# Fitting a minibinder to the loops of a Crinkler effector protein

Target sequence: MVTLNCAIVGVAGSVFEVDIDENKLVGHLKKVIKGEKPNDSKDIDADKLQLFLAKKDGGAWLSSLTEDVKKLKKGEKTALIEALMEEDLELQAEDSLKDVLEENHLPTPLSRQVHVLVVVPDGAGGSVTQGLPLEREFESFGRIACSVASYPRGSIRD

Starting binder sequence: SNMSKALRAAKNKLWNKIEKFEKSGDFDDAVDAVVEWDDFLAQPEMIKGGKDDAKVLDKFMGAVDDEDLDKSLKYAAQGKRLLRALN

The predicted pose of the binder on its target:
Amino acid sequence: MVTLNCAIVGVAGSVFEVDIDENKLVGHLKKVIKGEKPNDSKDIDADKLQLFLAKKDGGAWLSSLTEDVKKLKKGEKTALIEALMEEDLELQAEDSLKDVLEENHLPTPLSRQVHVLVVVPDGAGGSVTQGLPLEREFESFGRIACSVASYPRGSIRD
Amino acid sequence: SNMSKALRAAKNKLWNKIEKFEKSGDFDDAVDAVVEWDDFLAQPEMIKGGKDDAKVLDKFMGAVDDEDLDKSLKYAAQGKRLLRALN
Repeated sequence: MVTLNCAIVGVAGSVFEVDIDENKLVGHLKKVIKGEKPNDSKDIDADKLQLFLAKKDGGAWLSSLTEDVKKLKKGEKTALIEALMEEDLELQAEDSLKDVLEENHLPTPLSRQVHVLVVVPDGAGGSVTQGLPLEREFESFGRIACSVASYPRGSIRD
Repeated sequence: SNMSKALRAAKNKLWNKIEKFEKSGDFDDAVDAVVEWDDFLAQPEMIKGGKDDAKVLDKFMGAVDDEDLDKSLKYAAQGKRLLRALN
């Protein structure tokens, strides 16, 4: 059994604990994560969740006392967090958690760290950033004009 | 001693960060010590053998998070005793 602190990227206040047998697969962890968070209005399948290790290059977990994690908890993405979400770093559903931890030489998880970053496909982040109405019309923009000067570049796309 | 050169360097760096916090009482220095302590526990030799260090670090992080200087100094001193025992 291992306790992992998971954080949904882009959602303020979204850090939660998961207790799991490390012999389970990443795919099972996705199901547990989905069960720990209330469903949003979108029914997102657990297999659509993308998981990443919240670790530094030297193998240490991200400490909750650092500014990067404090910002993550506020729903912000720092450059460090964005670098951890590269597509080739995504955990694969068929990998066991034990193998992931051992192959990455990760120490025992501690309670004031973040261990897993969770990326939820569009619109299901739990927090309502306000779903756009059906289409993005040219203006879903009334809100844009109020809330942000330019639309973020990297995270956006559709 | 069975300590690698890399582990000894990590130990010394952590020791220095802890002493800097002890001298200053500044919680920015305490966070620096936490970060160095995380790096120390990520050394290959510490991943399975550092359970006592990890327990003290967990308590230190709690005291630092609470900005409780007395408890933070207590756990900093305990961490130094564990580092000294590694030889």

The target is a Crinkler effector protein N-terminal domain-containing protein from Peronosporaceae, possibly a single domain of it. The site lies in its loops, in the stretches K56 to T66 and H105 to Q113, and the 87-residue binder meets them with helices 2 and 3. All structures and binding outcomes here are computer predictions, with nothing measured.

Each step makes one mutation in the binder and is compared with the best design so far.

## The polar contacts at target Q113 and R112

Q: Binder D38, on helix 2, hydrogen bonds to target Q113. What happens with D38Y?

A: Predicted binding is greatly reduced, and the variant has no reliable modelled placement on the target. A bulky ring probably cannot reproduce the short carboxylate's hydrogen bond. D38 stays.

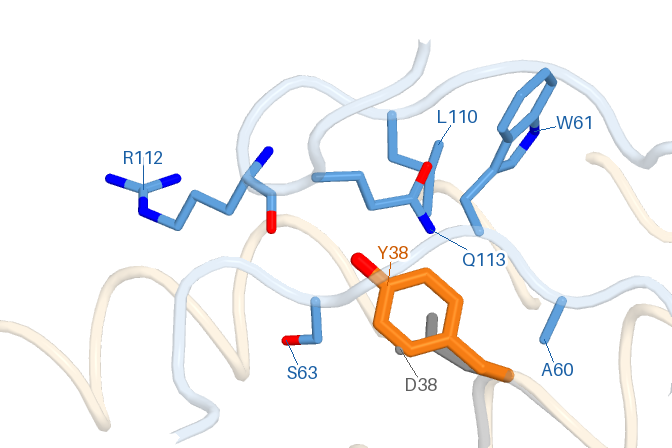
D38Y laid onto the earlier design's pose near target S63 and Q113, with the old side chain gray, the new one orange and target residues blue. Dashes in these pictures mark polar contacts in a single prediction; the discussion ignores those that don't recur across predictions.

Q: Binder D65, on helix 3, rests against target L65 and forms a salt bridge with target R112. How does D65E fare?

A: Predicted binding is essentially unchanged. Glutamate keeps both interactions, which suggests that either acid can reach the flexible arginine. D65 is retained.

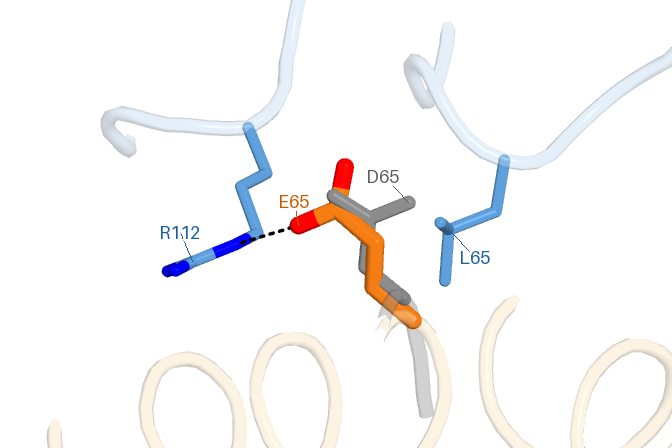
D65E beside target L65 and R112.

## The margins of the interface

Q: Binder D53, on helix 3, has no consistent contact with the target. What does D53F do?

A: It is computed to be favorable and is carried forward. F53 makes no consistent contact either, so the interface does not explain the gain. An effect within the binder, or the removal of a negative charge, is possible.

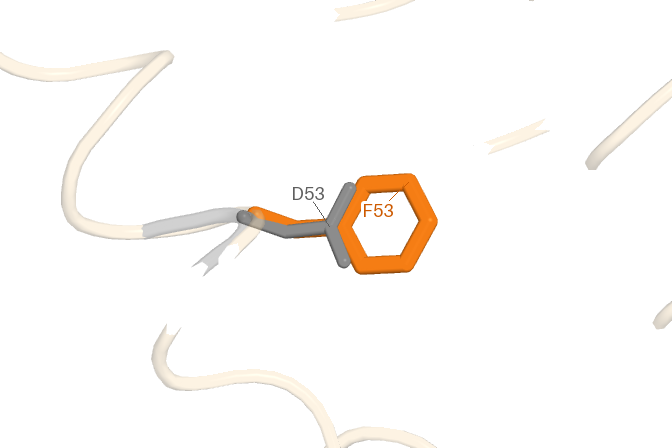
D53F, with no target residue near enough to be drawn.

Q: Binder L41, on helix 2, only grazes target P107. What follows from L41M?

A: Predicted binding is improved, and M41 joins F53 in the best design so far. Methionine still only grazes P107, but contacts shift elsewhere: binder M61 trades target L65 for Q113, and binder D65 now also packs against target R112. The flexible side chain may let the helices settle differently.

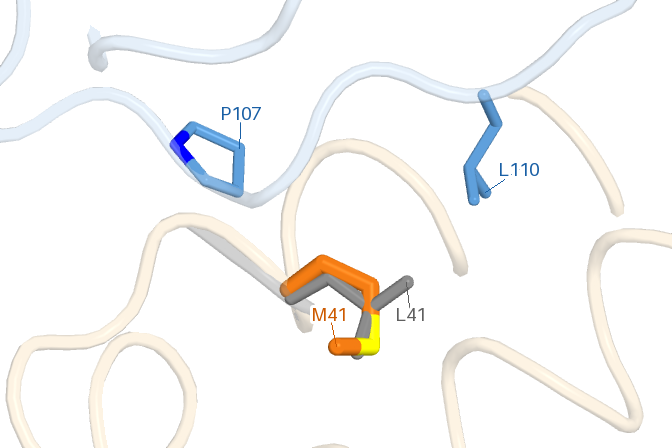
L41M near target P107 and L110.

## Helix 2 against target G59, A60 and L65

Q: Binder A42 lies against target G59 and A60. What is the effect of A42P?

A: The mutation is computed to be strongly unfavorable, with no dependable bound arrangement. Proline lacks the backbone NH that a helix uses for hydrogen bonding, so it may distort helix 2 where the loop comes close. A42 remains.

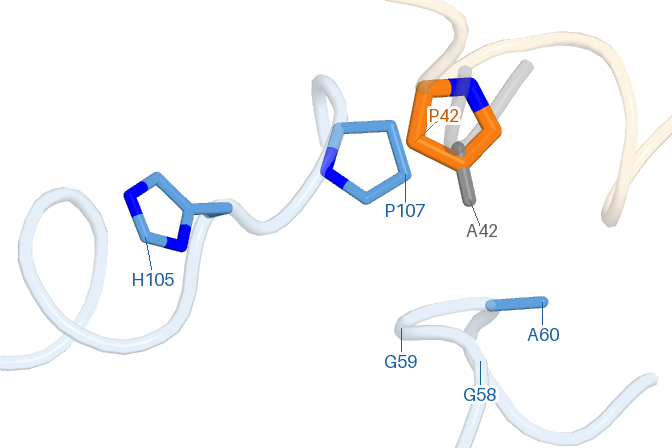
A42P laid onto the earlier design's pose, by target G59, A60 and P107.

Q: Binder V31 makes a hydrophobic contact with target L65. What about V31Y?

A: Predicted binding is sharply reduced, and the way the two proteins meet becomes uncertain. Tyrosine is probably too large for the space that valine fills, and the mutation is dropped.

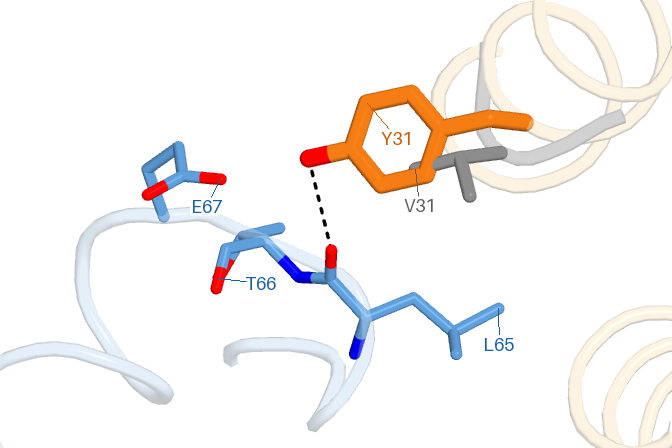
V31Y near target L65, T66 and E67.

## Around target L110, S111 and T66

Q: Binder L57, on helix 3, packs against target L110. How does L57I compare?

A: It is computed to be highly unfavorable, so leucine stays. I57 only brushes L110, and binder M61 loses target Q113. Isoleucine has the same atoms as leucine but branches nearer the backbone, which likely puts its bulk in the wrong place.

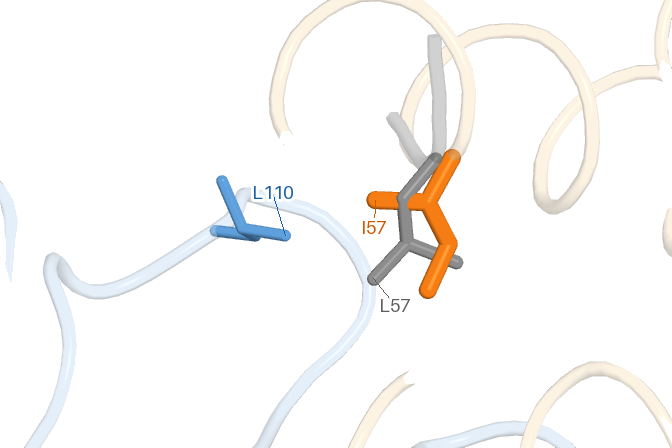
L57I beside target L110.

Q: Binder G62, on helix 3, makes only slight contact with target R112. What comes of G62W?

A: Predicted binding is about the same, and G62 is kept. Tryptophan hydrogen bonds to target S111 and lies against R112, while binder D65 stops packing on that arginine. The gains and the loss may cancel: new contacts need not mean a better design.

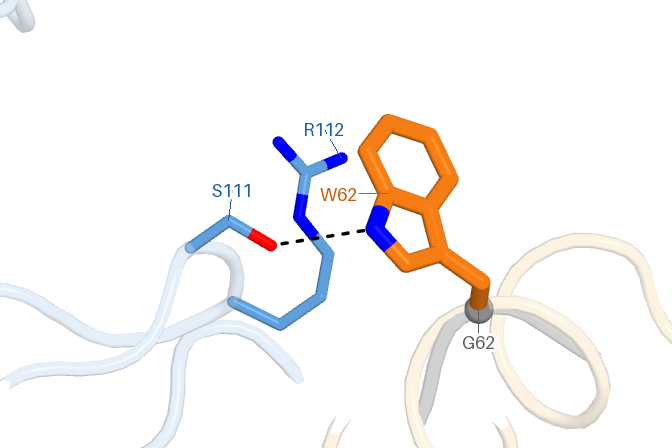
G62W with target S111 and R112.

Q: Binder V35, on helix 2, lightly touches target K56 and T66. What does V35Q bring?

A: Predicted binding is much reduced, and valine is retained. Q35 packs against T66, but binder M61 loses target L110 and Q113. The longer, polar side chain may tilt the binder away from those contacts.

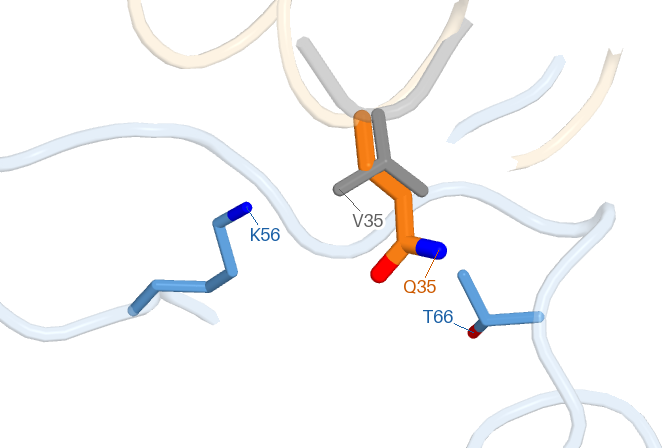
V35Q near target K56 and T66.

Q: Back on helix 3, binder L57 still rests on target L110. What is the result of L57P?

A: This is computed to be very unfavorable and is set aside. P57 hardly reaches L110, and binder M61 loses target Q113, although binder A42 picks up target P107. Both replacements at position 57 loosen the L110 contact, suggesting that leucine's reach matters. Proline may also strain the helix.

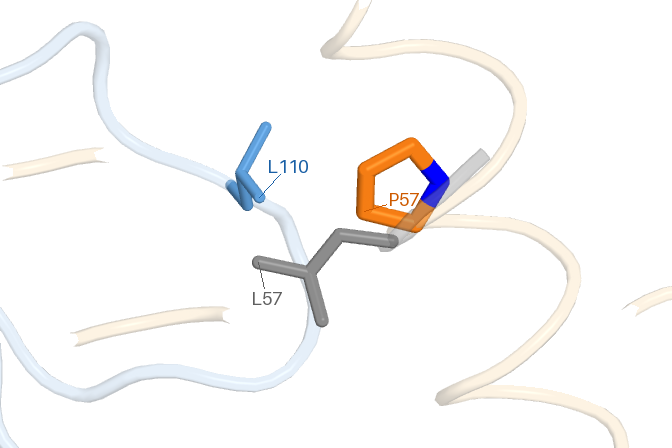
L57P beside target L110.

## The middle of the site

Q: Binder V34, one turn along from V31, also leans on target L65. How does V34Q do?

A: Predicted binding is heavily reduced, and no convincing complex emerges. A polar amide is probably a poor partner for the exposed leucine, which valine can shield from water. V34 stays.

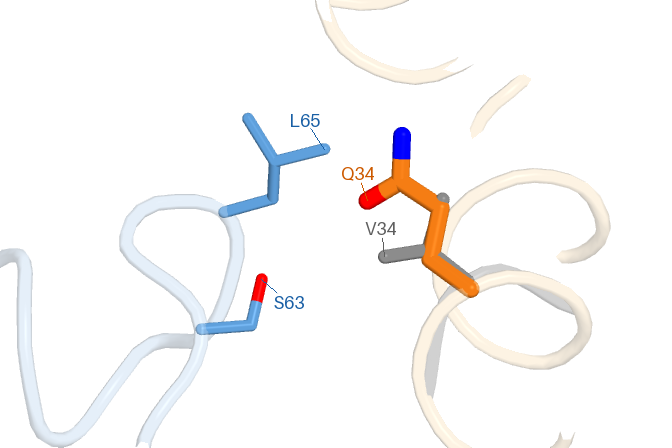
V34Q laid onto the earlier design's pose, near target S63 and L65.

Q: Binder D38 still holds its hydrogen bond to target Q113. What happens with D38I?

A: The mutation is computed to be strongly unfavorable, so aspartate remains. I38 packs against target A60 and S63, but the hydrogen bond is gone and binder M61 also loses Q113. Together with D38Y, this suggests that hydrophobic bulk cannot replace the short polar contact.

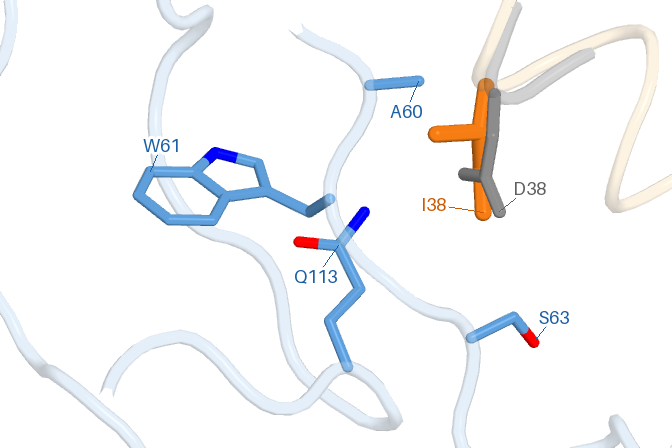
D38I among target A60, W61, S63 and Q113.

Q: Binder M61, on helix 3, sits against target L110, R112 and Q113. What does M61I do?

A: Predicted binding is greatly reduced, leaving the binder without a trustworthy position on the target. Long, flexible methionine can fit between these residues in a way that shorter, branched isoleucine probably cannot. M61 is kept.

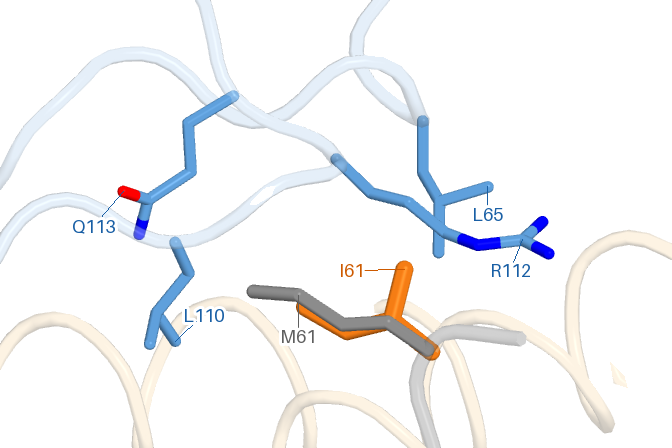
M61I near target L65, L110, R112 and Q113.

Q: Binder A42 has its methyl group against target G59 and A60. What about A42L?

A: Predicted binding is reduced, though less severely than with proline, and alanine stays. L42 keeps those contacts and adds target P107, while binder M61 loses target Q113. Both variants fit the idea that this close approach suits a small, helix-friendly residue.

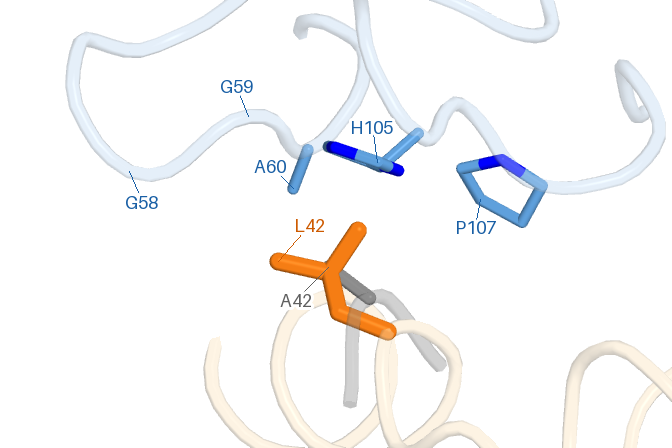
A42L by target G59, A60 and P107.

## The flanks at target S111 and L65

Q: Binder D58, on helix 3, hydrogen bonds to target S111. How does D58E fare?

A: It is computed to be favorable and enters the best design so far. E58 keeps the hydrogen bond, also bonds to the backbone of S111, and packs against target L110 and S111. Binder A54 gains L110 too. The extra methylene likely lets the acid reach the loop backbone while lying along the leucine. Binder M61 loses target Q113 here as well, so that loss alone is unlikely to explain the earlier setbacks.

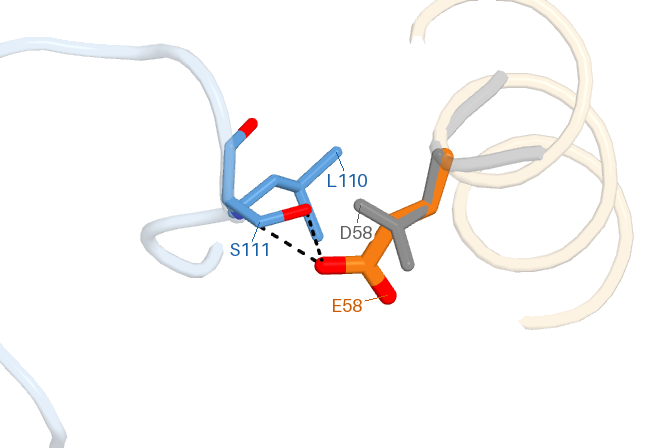
D58E with target L110 and S111.

Q: Binder V31 continues to rest on target L65. What follows from V31M?

A: Predicted binding is sharply reduced, with no well-defined complex, and valine is retained. Methionine is hydrophobic, but like tyrosine it is larger than valine, so a compact shape appears to matter here.

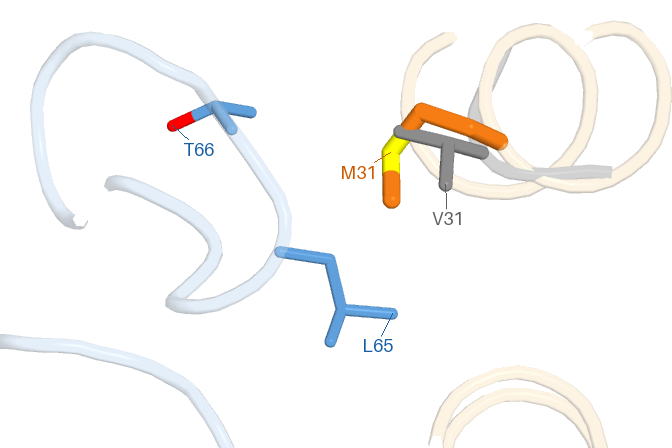
V31M near target L65 and T66.

## What the target wants

The best design overall carries L41M/D53F/D58E. Its predicted binding is greatly improved over the start, and its interface is modelled with confidence.

Final binder sequence: SNMSKALRAAKNKLWNKIEKFEKSGDFDDAVDAVVEWDDFMAQPEMIKGGKDFAKVLEKFMGAVDDEDLDKSLKYAAQGKRLLRALN

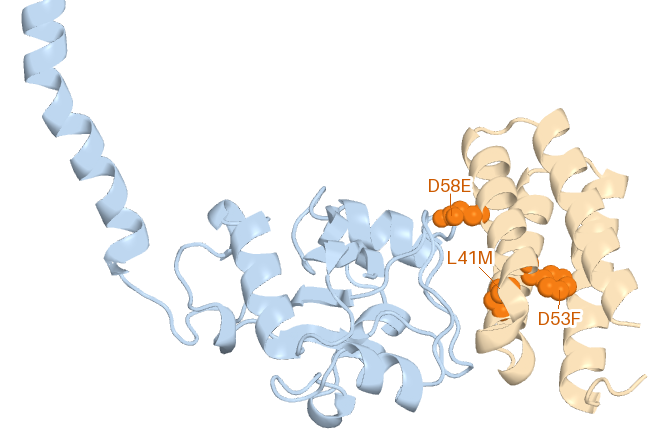
The whole final complex, with the target pale blue, the binder pale orange and the side chains that differ from the start as orange spheres.

The predictions favor compact hydrophobic residues around target L65, supplied by binder V31 and V34, with V35 nearby. At target L110 they favor the reach of binder L57 and the flexibility of binder M61, which also meets target R112. Against target G59 and A60, they favor alanine at binder position 42.

Acids provide the polar contacts: binder D38 for target Q113, binder E58 for target S111 and its backbone, and either aspartate or glutamate at binder position 65 for target R112. Binder D39 pairs with target K56, binder I47 packs on target H105 and P107, and binder V64 touches target L65, but these positions are untested. Binder M41 and F53 are favored for reasons their own contacts do not reveal.

The predictions argue against larger side chains at binder positions 31 and 42, glutamine at 34 or 35, hydrophobic replacements at 38, isoleucine at 57 or 61, and proline at 42 or 57.